# Substitutions at the interface of a nanobody with UPF0235 protein E3J82_03340

The starting design was a 113-residue nanobody (VHH) modelled against UPF0235 protein E3J82_03340 from a Thorarchaeota archaeon. The structures and binding effects described here were all computed, and none was measured. Numbering runs sequentially along each chain, without an antibody numbering scheme.

Target sequence: MCPTYMSKMVVEDTADGVLLRVVVKPKSRTRTFIAEIGVESVNLNLRAPAREGKANAELLKRVAKLLKLSTADVVLVSGSKSRDKTLLIRGVMADRVLGALQAVKNNK

Starting design: DVQLQASGGGSVQAGGSLRLSCVASQNITDNNMTGWYRQVPGSQRERVALIIGDYILYAGSVEGRFTISRDNAKNSIYLQMNNLKPEDSAVYYCRARFGRYYWGQGTQVTVSS

This is the structural model for those sequences.
């Protein structure tokens, strides 16, 4: 059997901050921001269309607001033209990011 | 299932260079986080370098000497290791994320003084 150390992580600490994997649905009709916190990514609903960077700008702003950070602390490091995106979040640790996402998902 | 095949290890004198390669069995895109780790016997694997999109991280001990790169057309990631030191001796592993993380089988790097 191949090594089974599969790490299903939506968050990963680095020296520069936390890497967060998200999958976005632009032009969503729902008001619920966090659709699901999955084993491989967090599924997020965005209202903006996926053109001219509008969905990306909304994503960064809403994640920053959720974490009570400046939008400048949330950087899109990959997936600018893909629903599957990776963010770098400065100034926090992975446990705080995951905890904040879970609290919002649970309406706490 | 994804397989990662690492190669390019070997023995060199201190100050020498090696280039490690890792070929994936699936397409690598800018959105697949990839990296190189190393391990000496009795220790945990440590991150050496990480690349995701255009974002690159290095361990402090290798910054300025090692360069990670990705060639999506060849489904490959590379680690160019220059000015090698005996403390760089380890088994080097590539890691890639395709939903979950996958590891290559290591390639031995031995640097003699």
């Amino acid at each position: 059997m191949c090594p089974t150390y599969m790490s299903k992580m939506v968050v990963e600490d680095t020296a520069d901050g936390v890497l967060l994997r998200v999958v976005v649905k632009p032009k969503s009709r729902t008001r619920t921001f966090i659709a699901e916190i999955g084993v491989e990514s967090v599924n997020l609903n965005l209202r903006a269309p996926a053109r001219e960077g509008k969905a990306n700008a909304e994503l960064l702003k809403r994640v920053a607001k959720l974490l009570k950070l400046s939008t400048a602390d949330v950087v899109l490091v990959s997936g600018s033209k893909s629903r599957d995106k990776t963010l770098l979040i400065r100034g926090v640790m992975a446990d705080r990011v995951l905890g904040a996402l879970q609290a919002v998902k649970n309406n706490k | 299932d994804v397989q990662l095949q690492a190669s390019g290890g070997g023995s060199v004198q201190a100050g020498g260079s090696l280039r490690l390669s890792c070929v994936a069995s699936q397409n690598i895109t800018d959105n697949n986080m990839t990296g190189w780790y190393r391990q000496v016997p009795g220790s945990q694997r440590e991150r050496v370098a990480l690349i995701i999109g255009d974002y690159i991280l290095y361990a402090g001990s290798v910054e300025g000497r090692f360069t990670i790169s990705r060639d999506n057309a060849k489904n490959s990631i590379y680690l160019q290791m220059n000015n090698l030191k005996p403390e760089d001796s380890a088994v080097y592993y590539c890691r890639a994320r395709f939903g979950r993380y996958y590891w290559g089988q290591g390639t031995q790097v031995t640097v003699s003084s």

The nanobody sat mainly against the target's strands. In CDR1, N31 hydrogen-bonded to target R21, S78 and D84, and M33 rested on target L19. In CDR2, L50, I52, Y55 and L57 covered a patch formed by target T14, D16, L19, V77, S78, T86 and L88. Framework R47 and CDR3 R95 formed salt bridges with target E12, to which binder Y101 added a hydrogen bond. Binder R97 reached the backbone of target M9 and E40 while lying against the like-charged target R21.

Each step made one substitution in the incumbent, the best design up to that point, and was judged against it.

## The strand face and its flanking contacts

Step 1 introduced I52->Y in CDR2, and predicted binding strength was far lower than for the incumbent. The isoleucine had packed against target S78 and T86. The variant could not be placed on the target with confidence, so no contacts could be assigned to the tyrosine. A long aromatic side chain may not fit a space suited to a compact, branched one.

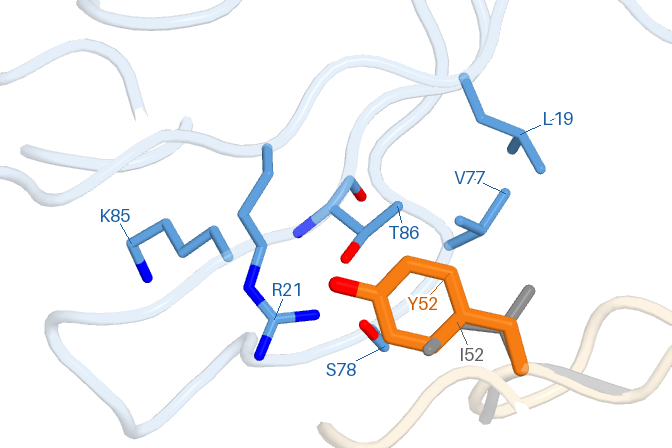
I52->Y laid onto the earlier design's pose near target L19, S78 and T86, with the old side chain gray, the new one orange and target residues blue. In every panel, a dashed line is a polar contact in that particular model; the text goes by what most predictions agree on, which may be fewer bonds.

Step 2 made Y101->L in CDR3, and the predicted result was much worse. The tyrosine had hydrogen-bonded to target E12, and again the variant had no reliable binding arrangement. Leucine lacks both the ring and the hydroxyl, and this step could not tell which loss mattered. The starting design remained the incumbent.

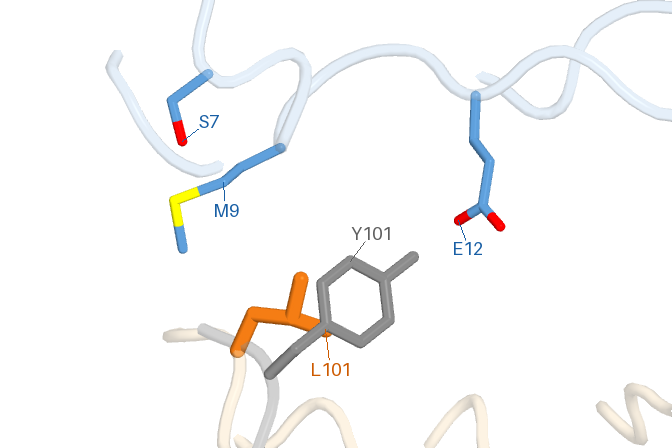
Y101->L, shown with target S7, M9 and E12.

As a result of T34->D in CDR1, step 3, predicted affinity increased. The threonine had made no persistent contact, whereas the aspartate formed a salt bridge with target R21, plausibly offsetting a positive charge that lay close to binder arginines. Binder Y55 gained contacts with target T14 and L19, although binder R95 now also sat near target R21. Binder N31, M33 and I52 lost their contacts with target R21, L19 and S78, respectively. D34 was carried forward.

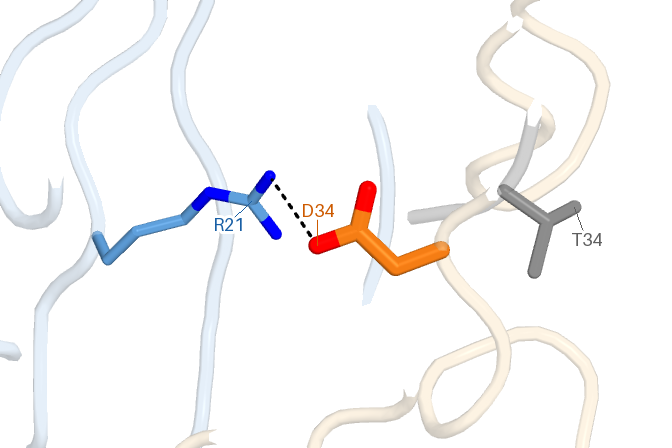
T34->D, shown with target R21.

Binding after F98->Y in CDR3, step 4, was predicted to be about the same. Both rings only grazed target D84, so the added hydroxyl apparently found nothing useful to do. Binder N31 lost its hydrogen bond to target S78 at no evident cost, and F98 was kept.

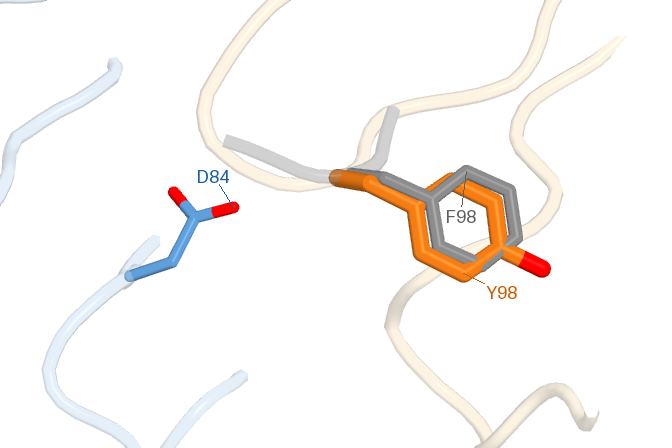
F98->Y, shown with target D84.

In step 5, the Y55->N substitution in CDR2 hurt predicted binding. The tyrosine had hydrogen-bonded to target T14 and D16 and packed against target D16, L19, V77 and L88. Asparagine retained only the V77 contact, and binder R97 also came away from target R21. The small amide was probably unable to cover the hydrophobic patch while reaching its polar rim. Y55 stayed.

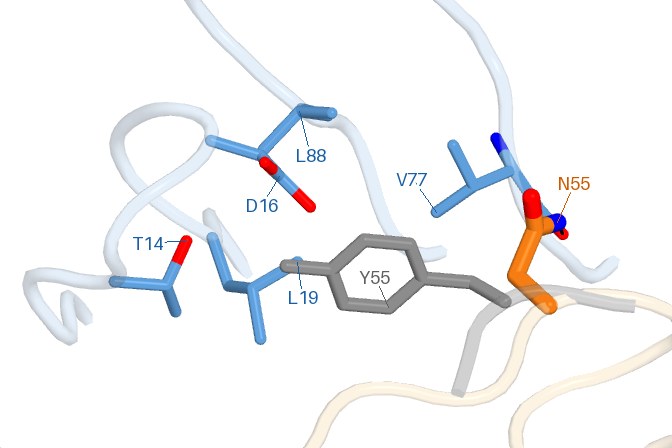
Y55->N, shown with target T14, D16, L19, V77 and L88.

N31->D in CDR1, step 6, appeared to leave computed affinity intact. The asparagine had hydrogen-bonded to target S78 and the backbone of target D84, and had packed against target S78 and G79. Aspartate kept only the packing on S78. These hydrogen bonds therefore seemed to contribute little, but with nothing gained the incumbent was unchanged.

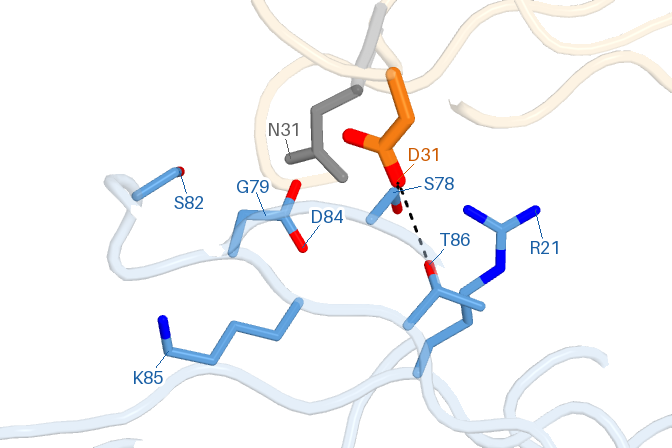
N31->D, shown with target S78, G79, D84 and their neighbours.

## CDR3 and the surface around target E12, R21 and E40

Step 7 introduced Y101->E, and predicted binding strength was lower than for the incumbent. In the D34 background, the tyrosine packed against target M9, R21 and E40 and hydrogen-bonded to R21 and the M9 backbone. Glutamate kept a bond from its backbone to target E40 but otherwise touched only target Y5, forming no salt bridge with R21. Binder R97 also lost a salt bridge with target D84. Loss of the ring's packing was a likely cause, perhaps compounded by placing an acid near target E40. The substitution was dropped.

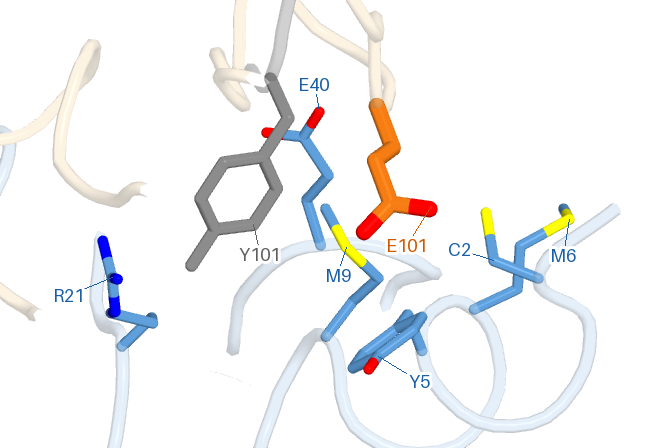
Y101->E, shown with target Y5, M9, R21 and E40.

Step 8 made R100->K, which was, in a word, neutral in the predictions. The arginine had only brushed target E40, and the lysine packed against it. Both are long and positively charged, and the closer contact brought no apparent benefit. R100 was retained.

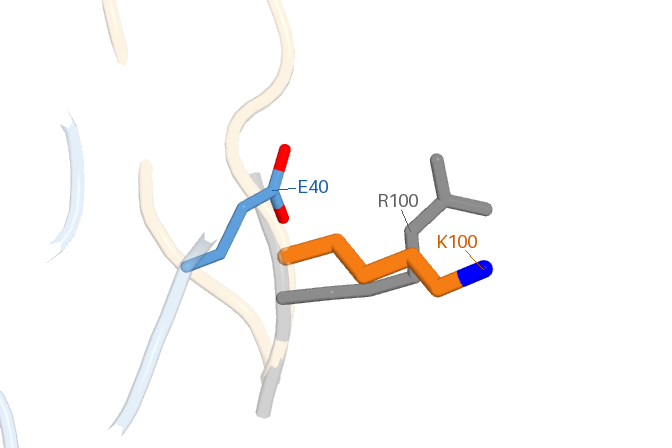
R100->K, shown with target E40.

As a result of R97->W in step 9, computed affinity rose. The arginine had formed a salt bridge with target D84 and packed against it, but had also pressed against the positive target R21. Tryptophan preserved the packing on both residues and the hydrogen bond to the backbone of target E40, and added target V23. Relief of repulsion and a broader nonpolar surface probably outweighed the lost salt bridge. Elsewhere, framework Y37 gained a hydrogen bond to target E12, binder R100 settled against target E40, and binder I52 replaced Y55 on target L19. W97 joined D34 in the incumbent.

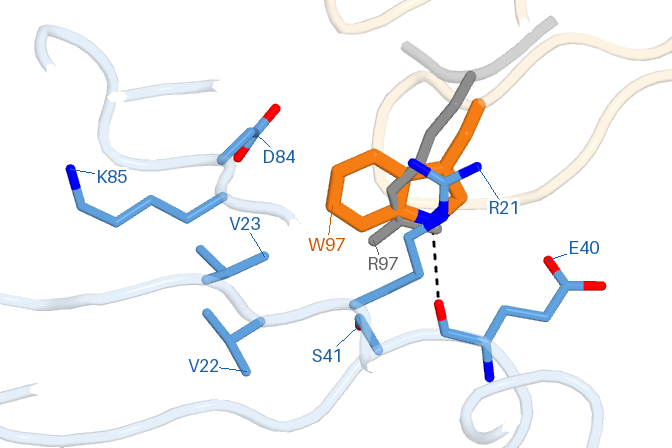
R97->W, shown with target R21, V23, E40 and D84.

Binding after R95->K, step 10, was predicted to be weaker. Lysine kept the salt bridge with target E12 and avoided the arginine's close approach to target R21, so its own contacts did not explain the decline. Around it, however, binder Y37, R47 and W97 lost hydrogen bonds to target E12, D13 and E40, respectively, and binder D34 came close to the like-charged E12. New backbone bonds from CDR1 evidently did not compensate. Arginine's broad guanidinium group may have helped organize this polar cluster, and it was kept.

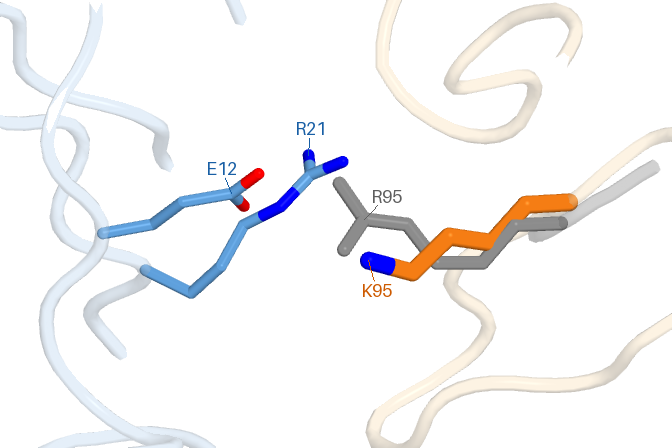
R95->K, shown with target E12 and R21.

In step 11, the R95->S substitution impaired predicted binding. Serine was too short to reach target E12 and made no lasting contact. As with lysine, the hydrogen bonds from binder Y37 to target E12 and from binder R47 to the target D13 backbone disappeared, and scattered gains elsewhere did not make up the difference. Together, the two variants suggested that this position needed arginine's geometry as well as its charge. R95 remained.

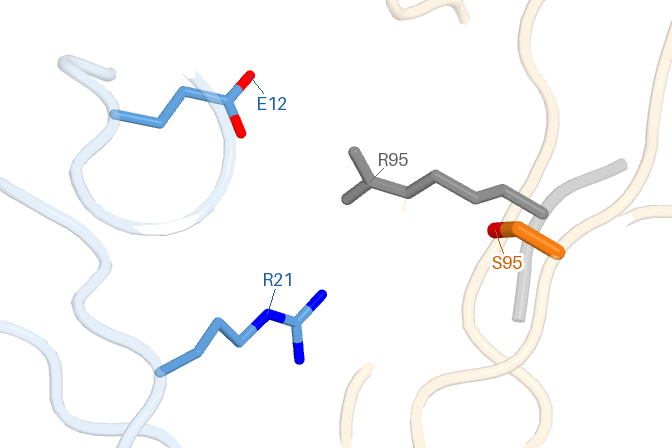
R95->S, shown with target E12 and R21.

Y101->F, step 12, appeared to enhance computed affinity. Phenylalanine gave up the hydrogen bond to target R21 but kept the packing on target M9, R21 and E40 and the bond from its backbone to E40. Binder Y55 regained target L19, binder W97 extended to target K85, and the backbone of binder G99 bonded to target D84. The ring thus seemed to be the useful part of the tyrosine, and the hydroxyl may have cost more to bury than its bond returned. F101 was carried forward.

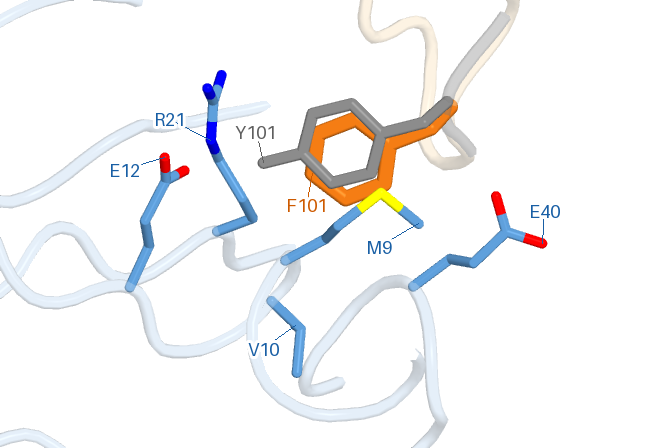
Y101->F, shown with target M9, R21 and E40.

## CDR1 and CDR3 near target D84, M9 and E40

Step 13 introduced N32->K in CDR1, and predicted binding strength was higher than for the incumbent. The asparagine had no stable partner, and the lysine only skimmed target G79, S82 and D84. Binder N31 lost its packing on target S78, and both N31 and G99 lost hydrogen bonds to target D84. The contacts did not account for the gain, although a loose attraction to the acidic D84 was possible. K32 entered the incumbent.

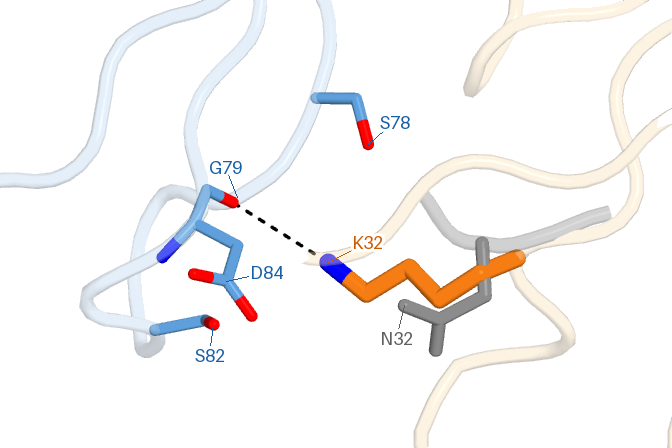
N32->K, shown with target S78, G79, S82 and D84.

Step 14 made F101->L, and the prediction was, in a word, worse. Leucine still packed against target M9 and E40 and kept the backbone bond to E40, but no longer touched target R21. Binder R100 also left target E40, while binder R95 and G99 picked up target M9 and S41. A flat ring probably lay against R21 better than a branched aliphatic group could. F101 stayed.

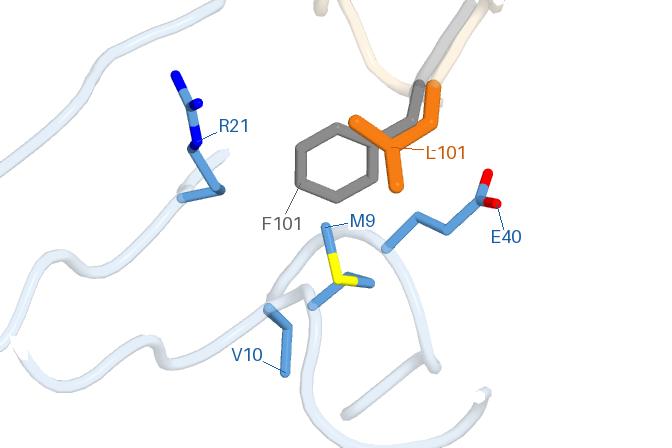
F101->L, shown with target M9, V10, R21 and E40.

With R100->K, revisited on the newer incumbent in step 15, predicted affinity held about level. This time both side chains packed against target E40. As in step 8, the site did not appear to distinguish between the two basic residues, and R100 was left in place.

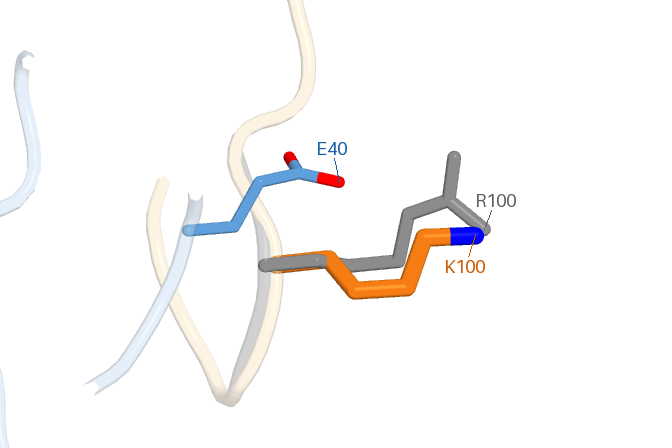
R100->K, shown with target E40.

Binding after F101->M, step 16, was computed to be weaker. Methionine reproduced the ring's contacts with target M9, R21 and E40, and binder K32 and G99 gained hydrogen bonds to target S82 and S41, so the contacts alone did not explain the loss. Alongside the leucine and glutamate variants, the result suggested a preference for a rigid aromatic surface that a flexible chain could not supply. F101 was retained.

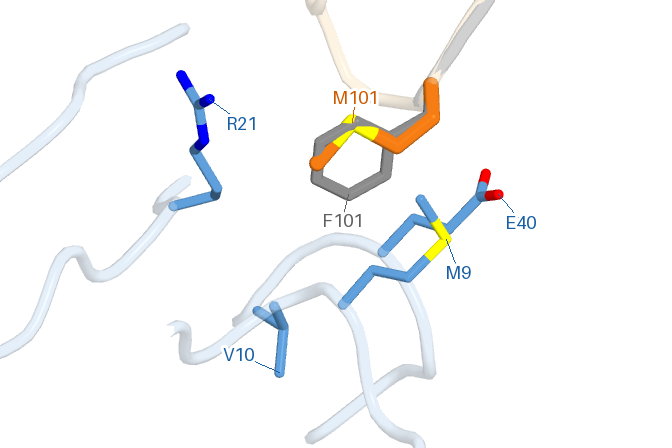
F101->M, shown with target M9, V10, R21 and E40.

In step 17, the G99->S substitution in CDR3 was essentially neutral for predicted binding. The glycine had lain in marginal contact with target V23, E40, S41 and D84, and serine formed a hydrogen bond to D84. That bond may merely have replaced interactions with water, and the substitution was not adopted.

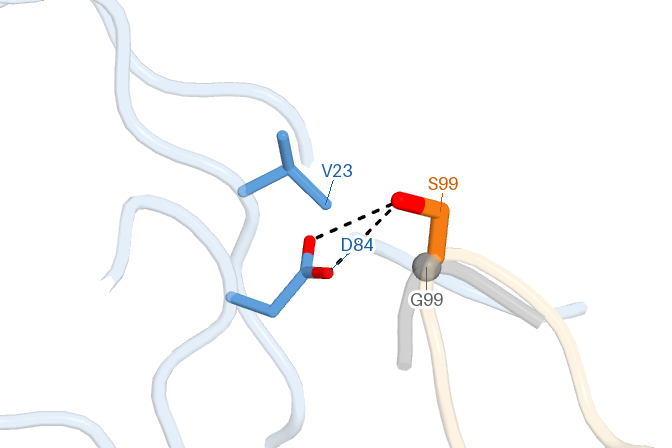
G99->S, shown with target V23 and D84.

## The resulting interface and the target's preferences

The best design overall was the incumbent from step 13, carrying N32->K, T34->D, R97->W and Y101->F. It was predicted to bind far better than the starting design, and its interface was modelled with confidence.

Final design: DVQLQASGGGSVQAGGSLRLSCVASQNITDNKMDGWYRQVPGSQRERVALIIGDYILYAGSVEGRFTISRDNAKNSIYLQMNNLKPEDSAVYYCRAWFGRFYWGQGTQVTVSS

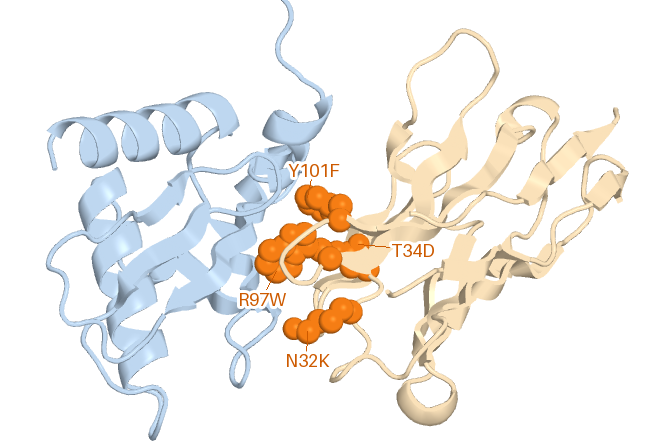
The whole final complex, with the target pale blue, the binder pale orange and the side chains that differ from the start as orange spheres.

The predictions favored surrounding target R21 with an acid and aromatic rings. Binder D34 supplied the countercharge, W97 spread across target R21, V22, V23, D84 and K85, and F101 covered target M9, R21 and E40. At target E12, they favored arginine at binder position 95, accompanied by framework Y37 and R47. On the patch around target L19, they favored a compact hydrophobic residue at binder position 52 and a tyrosine at 55 that could also bond to target T14 and D16. Lysine was preferred to asparagine at binder position 32, for reasons that remained unclear.

Binder positions 31, 98, 99 and 100 tolerated the modest changes tried, with no predicted gain. The predictions argued against a bulky ring at 52, a small polar residue at 55, lysine or serine at 95, arginine at 97 beside target R21, and non-aromatic side chains at 101.